# An antibody Fv against a Bordetella carboxymuconolactone decarboxylase family protein

An asparagine near the end of a helix marked this site, meeting the antibody's first heavy-chain loop both through packing and through its backbone. It belonged to our target, a carboxymuconolactone decarboxylase family protein from an unclassified Bordetella.

Target sequence: MNRGNSQPVLEAMRSEFPFLADATEAYALGDVWGRTVLDDRTRQIAAVAAFAAMGETGMMSVHAGYALNIGVPAEELKEAIYLVTVTSGFPPAIAASQALSKVIAQHAVTPGGKQK

Starting Fv: VH: QVQLQQSDAELVKPGASVKISCKASGYDFTEYASHWAKQKPEQGLEWIGYISPALGETKYNEKFKGKATLTADKSSSTAYMQLNSLTSEDSAVYFCKRAGEGHWGQGTTLTVSS VL: DIQMTQSPASLSVSVGETVTITCRASENIGLNLAWYQQKQGKSPQLLVYAADDLADGVPSRFSGSGSGTQYSLKINSLQSEDFGSYYCQHSESQEWTFGGGTRLEIK

Modelled complex:
Amino acid sequence: MNRGNSQPVLEAMRSEFPFLADATEAYALGDVWGRTVLDDRTRQIAAVAAFAAMGETGMMSVHAGYALNIGVPAEELKEAIYLVTVTSGFPPAIAASQALSKVIAQHAVTPGGKQK
Amino acid sequence: QVQLQQSDAELVKPGASVKISCKASGYDFTEYASHWAKQKPEQGLEWIGYISPALGETKYNEKFKGKATLTADKSSSTAYMQLNSLTSEDSAVYFCKRAGEGHWGQGTTLTVSS
Amino acid sequence: DIQMTQSPASLSVSVGETVTITCRASENIGLNLAWYQQKQGKSPQLLVYAADDLADGVPSRFSGSGSGTQYSLKINSLQSEDFGSYYCQHSESQEWTFGGGTRLEIK
Repeated sequence: MNRGNSQPVLEAMRSEFPFLADATEAYALGDVWGRTVLDDRTRQIAAVAAFAAMGETGMMSVHAGYALNIGVPAEELKEAIYLVTVTSGFPPAIAASQALSKVIAQHAVTPGGKQK
Repeated sequence: QVQLQQSDAELVKPGASVKISCKASGYDFTEYASHWAKQKPEQGLEWIGYISPALGETKYNEKFKGKATLTADKSSSTAYMQLNSLTSEDSAVYFCKRAGEGHWGQGTTLTVSS
Repeated sequence: DIQMTQSPASLSVSVGETVTITCRASENIGLNLAWYQQKQGKSPQLLVYAADDLADGVPSRFSGSGSGTQYSLKINSLQSEDFGSYYCQHSESQEWTFGGGTRLEIK
């Protein structure tokens, strides 16, 4: 689990919503992502599927990137998207598939952190 | 800043084994798989495989199964590639690369004496 | 089991010329194509990703194009620092496939 990765969304809300930022860091990043019953592969694939089903393609993309970084094959992430067709229907699955395609293309050769 | 420092060039005899290291710094080694590639003089690059410290897993290009063995030491943030039963066909520059962003090691030249 | 066929294997050209290097995939690879420049004795450096997006700091005289199975790297107004080797790379997942490379030399 990546505890050292500061998210731009968290940093943007820190000044206006300090309690929410602190709670997200402590609870989500510290308590939940620190649990070990699920291995890292299973945890990230589950997160991708959950965010895809919610239509949260931004957060889905963050977790897909984490999964790819640790070595999860892109094929396994695609399988998670396929399950969304059953749980939530084709529109959120299609949106997730489009976002995942971008993550895969960027992950293989992602440029250094000077992006727009 | 991300760095991948590889071990020095090796000159070895046919039939021997060699172990090449790739020491990572500037990032959490356990959050990224490490990939390896081979480049013979004036030839293209060939992917060898990767090791994921997070997953405890390796994957190899079929061409390199039995030739290469990938390991990692989390405590030293170092990936290793061992090459066995060396022949002149193994003479090449070997690179390590972190998954994701495009950070490559500087390369390690292996010369198998003919 | 995707094959990447890169051409030409070498070029001898002068500063100021325009060069096109091509890469053909054995099947549709979509956006999953990158181009690297490699100077002798150095590791590869990313030029283009996602088929046509320039990496940060790469001069605008470089451009990538293509889709499906046909991809090109174009270098306009070649500069002396552009001589070296160029490789295309496909990677959709954790597996990588490289083209055979193009050596670009001063005429």

All structures and effects described here were computed, and none was measured in the laboratory. HC and LC mark the antibody's heavy and light chains, each numbered sequentially; residues without either label belong to the target. Each step was compared with the parent, the best design up to that point.

## The heavy-chain loops and Asn69

We began with HC L55F and LC S93T, and predicted affinity fell sharply. HC Leu55 had rested against Arg41, Ile70 and Gly71, while LC Ser93 had hydrogen-bonded to Glu75. The variant could not be placed reliably, so crowding by the phenyl ring remained only a guess.

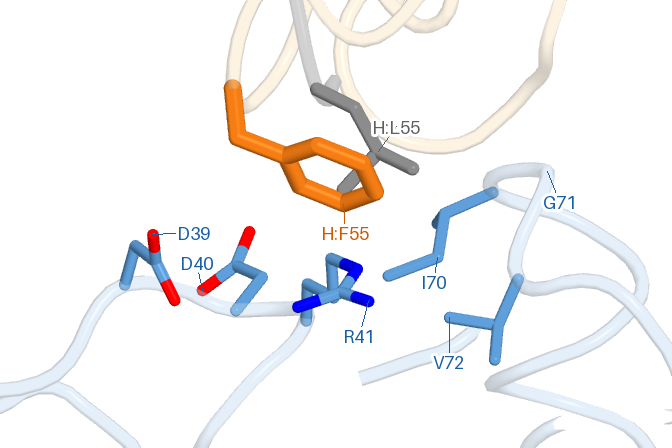
HC L55F near Arg41, Ile70 and Gly71, with the old side chain gray, the new one orange and target residues blue. Dashes in these pictures mark polar contacts in a single prediction; the text goes by what most predictions agree on, which may be fewer bonds.

HC Y50T, HC E101L and LC S93Q left predicted affinity about level. HC residue 50 lost its hydrogen bond to the Gly71 backbone, HC residue 101 moved from Thr110 to Gln106, and LC Gln93 lay against Ala74 and Glu75. The Fv shifted, apparently trading old contacts for comparable ones, and the parent stayed.

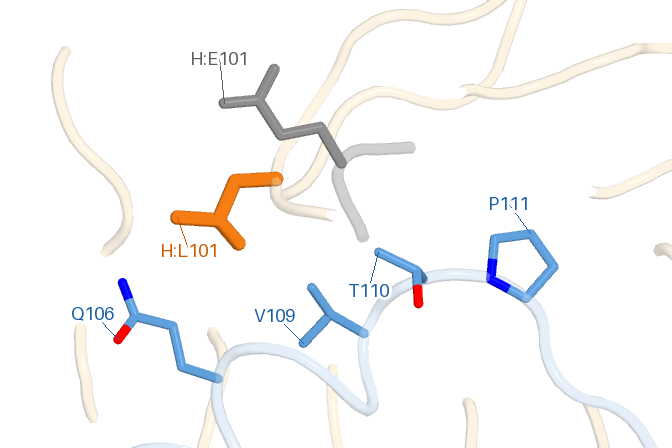
HC E101L beside Gln106 and Thr110.

With HC E31G, HC L55N, LC D56Q and LC S93D, the modelled interaction became much weaker. The original residues had contacted Asn2, the Ile70 patch, Lys114 and Glu75, respectively. No dependable structure emerged, though an aspartate facing Glu75 could have been repelled.

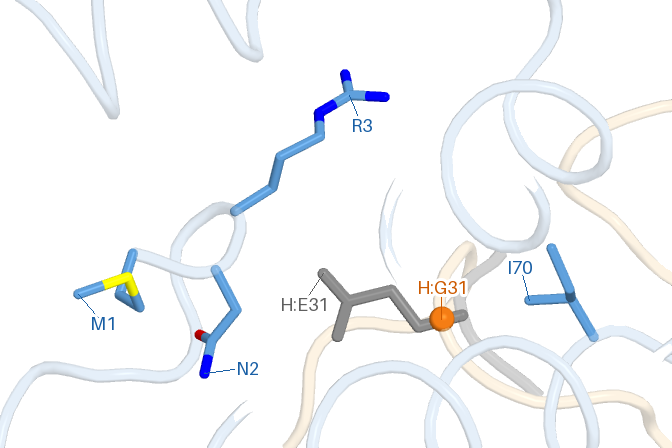
HC E31G near Asn2 and Arg3.

Next came HC Y32S, HC G102T and LC Q89Y, and predicted affinity was far lower. Serine removed the ring that had lain against Asn69, while the other mutations added bulk near Thr110 and Val109. Without a trustworthy complex, the cause stayed open.

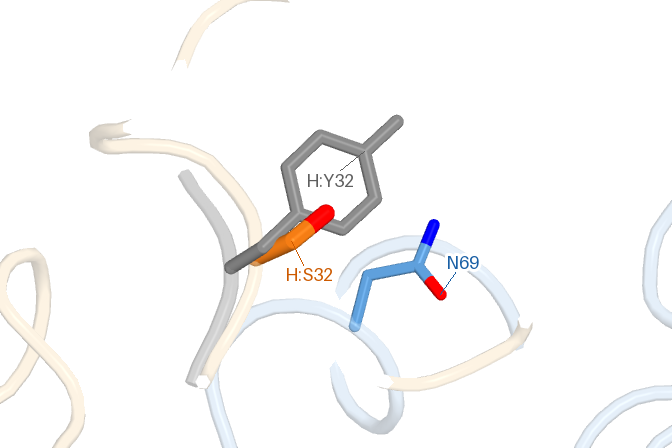
HC Y32S beside Asn69.

HC A33S, HC A54R and HC A99F made the modelled interaction stronger. HC Ser33 kept the backbone hydrogen bond to Asn69, and HC Arg54 added a salt bridge to Asp40 while still touching Ile70. Where alanine had hardly reached the target, HC Phe99 fitted against Leu68, Asn69, His107 and Ala108. Charge pairing and better filling probably both helped, and this design became the parent.

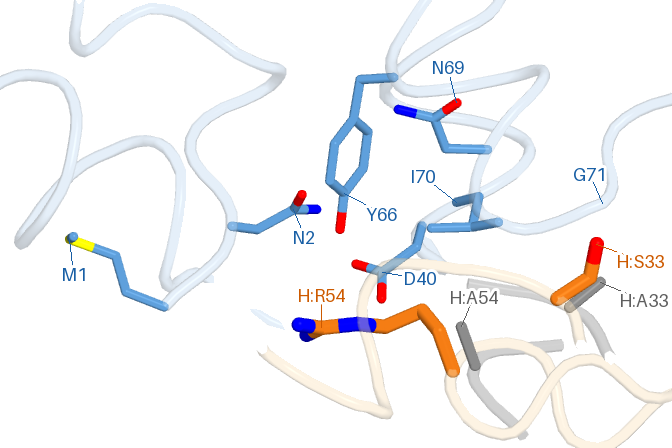
HC A54R and HC A33S near Asp40, Asn69 and Ile70.

Predicted affinity fell with HC S33G, HC F99E and LC N32T. HC Gly33 retained the backbone bond, and LC Thr32 remained at the fringe. HC Glu99 hydrogen-bonded to His107 but let go of Leu68 and Ala108, suggesting that a carboxylate was a poor substitute for the ring. The salt bridge from LC Glu92 to Lys78 also disappeared.

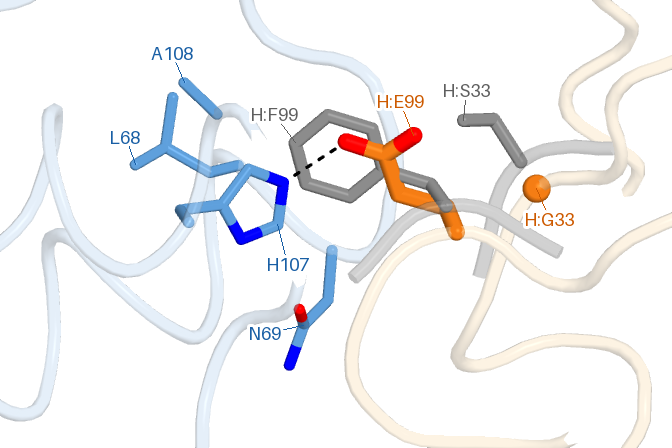
HC F99E and HC S33G among Leu68, Asn69, His107 and Ala108.

## The stretch from Ile104 to Pro111

After HC E101S and LC S91T, predicted affinity rose. Both new side chains made only glancing contacts, HC Ser101 along Ala108 to Thr110 and LC Thr91 reaching toward Ile104 and Ala105. Nearby, HC Gly102 gained a backbone hydrogen bond to Val109. The loop may have settled closer, and both mutations were carried forward.

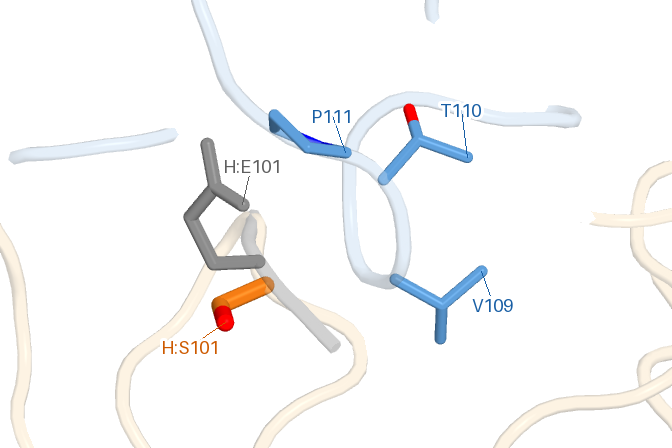
HC E101S beside Val109, Thr110 and Pro111.

HC D28K, HC S101R, LC N32G and LC Y49I weakened the modelled interaction. HC residue 28 left Arg3, LC residue 32 lost its hydrogen bond to Ala105, and LC Ile49 met Ala108 instead of Gln106 and Thr110. HC Arg101 found little to hold. The Fv moved and shed backbone bonds to Ala108 and Val109, which may explain the loss.

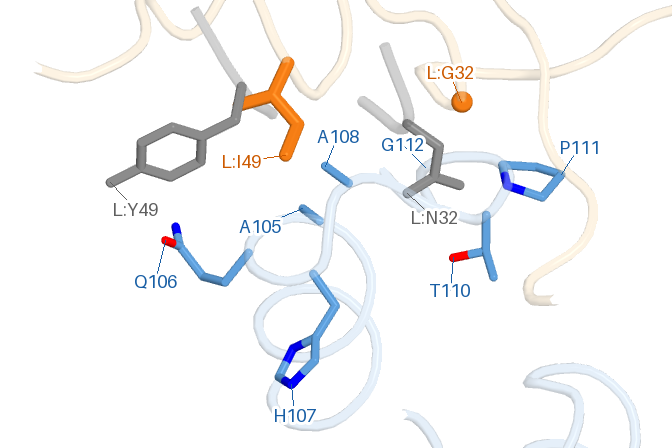
LC Y49I and LC N32G near Ala105, Gln106, Ala108 and Thr110.

Predicted affinity was also lower with HC Y32H and LC N32Q, Y49Q and D53E. HC His32 still met Asn69, and LC Glu53 exchanged Lys116 for a hydrogen bond to Gln106. However, LC Gln32 gave up the bond to Ala105, LC Gln49 touched Val109 in place of Gln106 and Thr110, and the Lys78 salt bridge broke. No single mutation could be blamed.

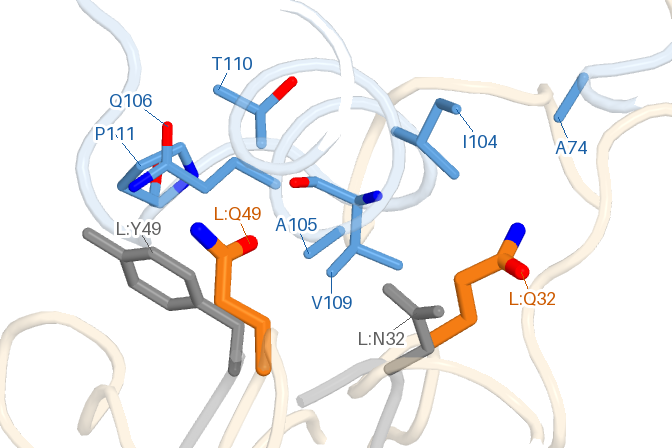
LC Y49Q and LC N32Q near Ile104, Gln106 and Val109.

HC E31D, HC G100N, LC N32A and LC E95P raised predicted affinity. HC Asn100 kept glycine's backbone bond to Ala108, added hydrogen bonds to His107 and the Thr110 backbone, and leaned on Pro111. A small amide suits exposed backbone, making this a plausible contributor, although it was never tested alone. HC Asp31 reached Asn2, LC Ala32 nestled against Ile104 and Ala105, and LC Pro95 had no lasting contact. This became the parent.

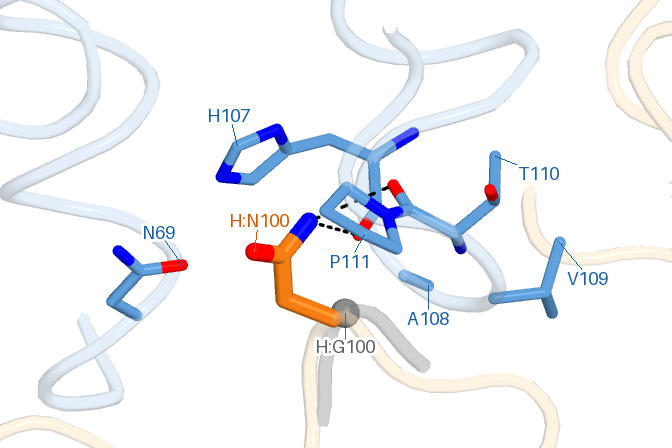
HC G100N beside His107, Ala108, Thr110 and Pro111.

## Glu75, Lys78 and the neighbouring loops

LC L31K, E92W and S93T left predicted affinity essentially unchanged. LC Trp92 replaced the Lys78 salt bridge with packing against Lys78, Ser101 and Ile104, perhaps an even exchange. LC Thr93 hydrogen-bonded to Glu75, while LC residue 31 still only grazed Ala105. We kept the parent.

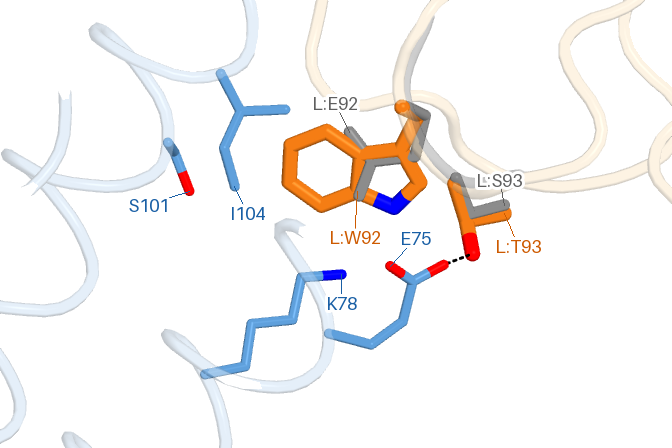
LC E92W and LC S93T near Glu75, Lys78, Ser101 and Ile104.

The modelled interaction held steady with HC G102P and LC S93T, so the parent stayed. Proline, which lacks a backbone NH, lost the hydrogen bond to Val109, while LC Thr93 sat closer to Glu75. That bond was apparently dispensable here, or its loss was offset.

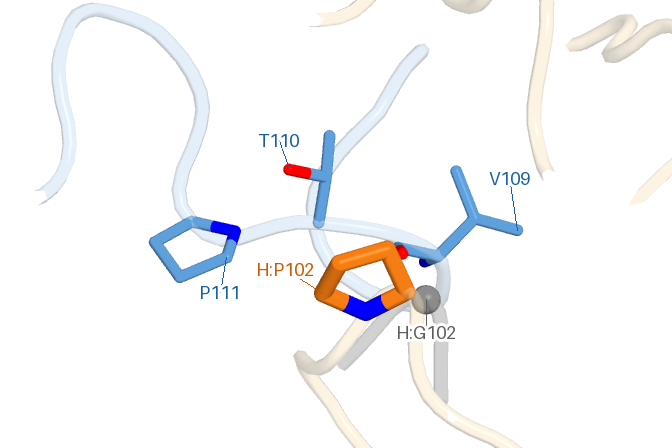
HC G102P beside Val109, Thr110 and Pro111.

With HC F99W and LC D53E, predicted affinity fell. HC Trp99 kept phenylalanine's partners and added a hydrogen bond to Asn69, while LC residue 53 still just brushed Lys116. LC Trp96 lost Ala108, possibly displaced by the larger ring, but the contacts did not clearly explain the decline.

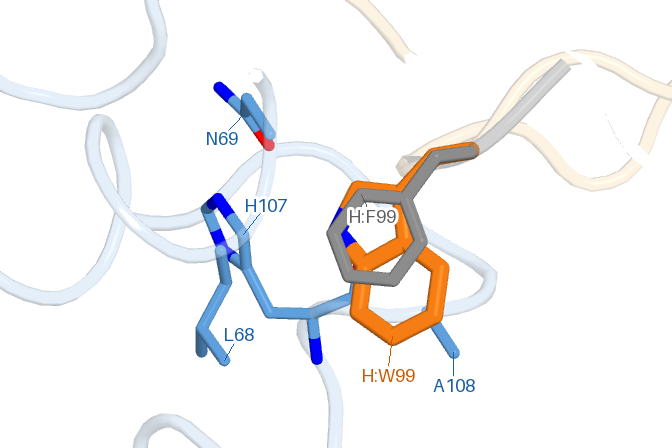
HC F99W among Leu68, Asn69, His107 and Ala108.

## Asp40 and the rim of the site

HC D31S, HC S33N, LC A50E and LC E92S lowered predicted affinity greatly. The original residues had engaged Asn2, Asn69, Ala105 and Lys78, respectively, and the variant found no credible placement. Larger side chains at HC 33 and LC 50 may not have fitted so close to the target.

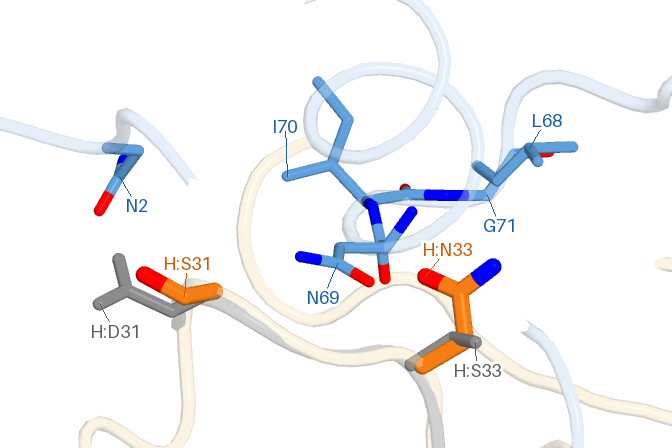
HC D31S and HC S33N near Asn2 and Asn69, with the variant overlaid on the parent's position.

The modelled interaction got weaker with HC D31N, HC R54A and LC L31V. HC Ala54 still touched Ile70 but lost the Asp40 salt bridge, consistent with a useful role for arginine. HC Asn31 also let go of Asn2, and LC Val31 remained marginal beside Ala105.

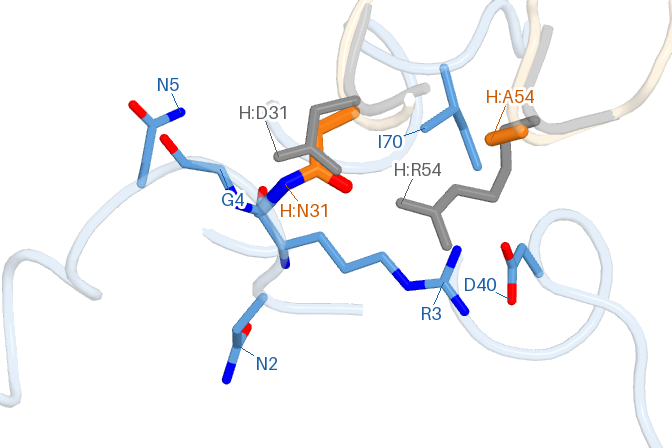
HC D31N and HC R54A near Asn2, Asp40 and Ile70.

LC G30H and S93T made no appreciable difference to predicted affinity and were not retained. LC His30 came within loose reach of Ser101 and Ala105, and LC Thr93 only skimmed Glu75, as serine had.

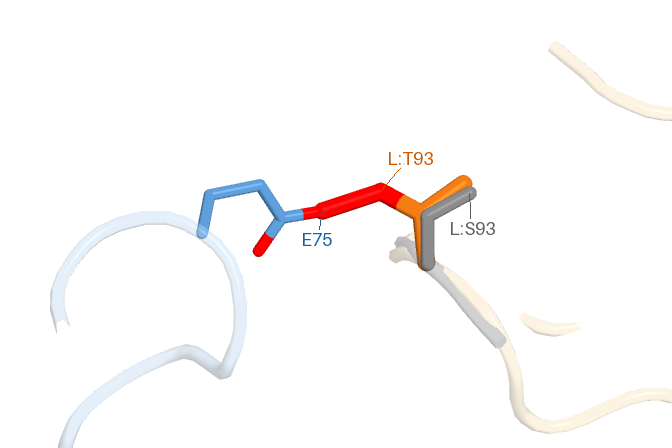
LC S93T beside Glu75.

LC L31K and E92W, this time without LC S93T, again left predicted affinity about the same. LC Trp92 repeated its trade of salt bridge for packing, and LC Lys31 stayed peripheral. Together with the earlier version, this suggested that serine and threonine were interchangeable at LC 93.

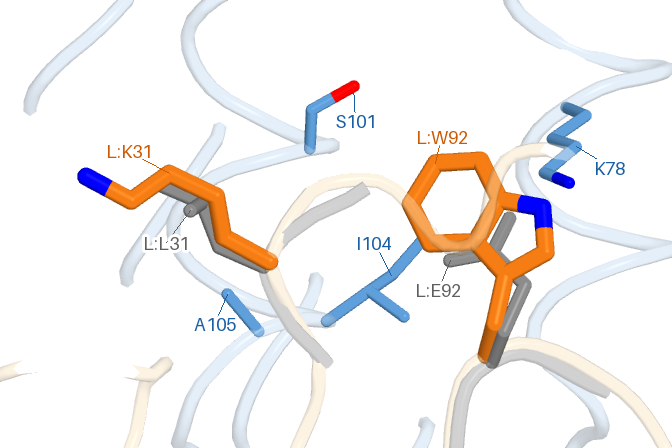
LC E92W and LC L31K near Lys78, Ser101, Ile104 and Ala105.

## What the target asked of a binder

The best design carried HC E31D, A33S, A54R, A99F, G100N and E101S, with LC N32A, S91T and E95P. Its interface was modelled with confidence, and its predicted affinity was far higher than at the start.

Final Fv: VH: QVQLQQSDAELVKPGASVKISCKASGYDFTDYSSHWAKQKPEQGLEWIGYISPRLGETKYNEKFKGKATLTADKSSSTAYMQLNSLTSEDSAVYFCKRFNSGHWGQGTTLTVSS VL: DIQMTQSPASLSVSVGETVTITCRASENIGLALAWYQQKQGKSPQLLVYAADDLADGVPSRFSGSGSGTQYSLKINSLQSEDFGSYYCQHTESQPWTFGGGTRLEIK

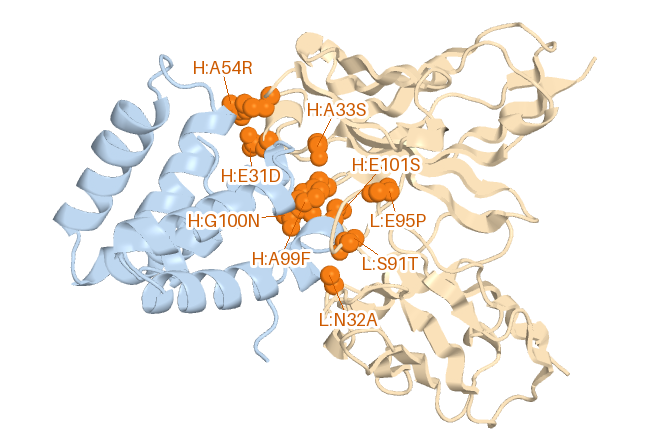
The final complex, with the target pale blue, the Fv pale orange and side chains that differ from the start as orange spheres.

Because mutations came in groups, individual preferences remained inferences. The predictions favored a phenyl ring at HC 99 between Leu68, Asn69, His107 and Ala108, and a small amide at HC 100 bonding along His107 to Thr110. They favored complementary charges, HC Arg54 for Asp40 and the unvaried HC Glu57 for Arg41, with HC Leu55 against Ile70. Tyrosines suited HC 32 and LC 49, and compact residues suited HC 33, HC 101, LC 32 and LC 50. Near Lys78, either glutamate or tryptophan served at LC 92.

The predictions argued against combinations that put glutamate or tryptophan at HC 99, removed HC Arg54, replaced HC Leu55 or either of those tyrosines, or enlarged HC 33 and LC 50 together.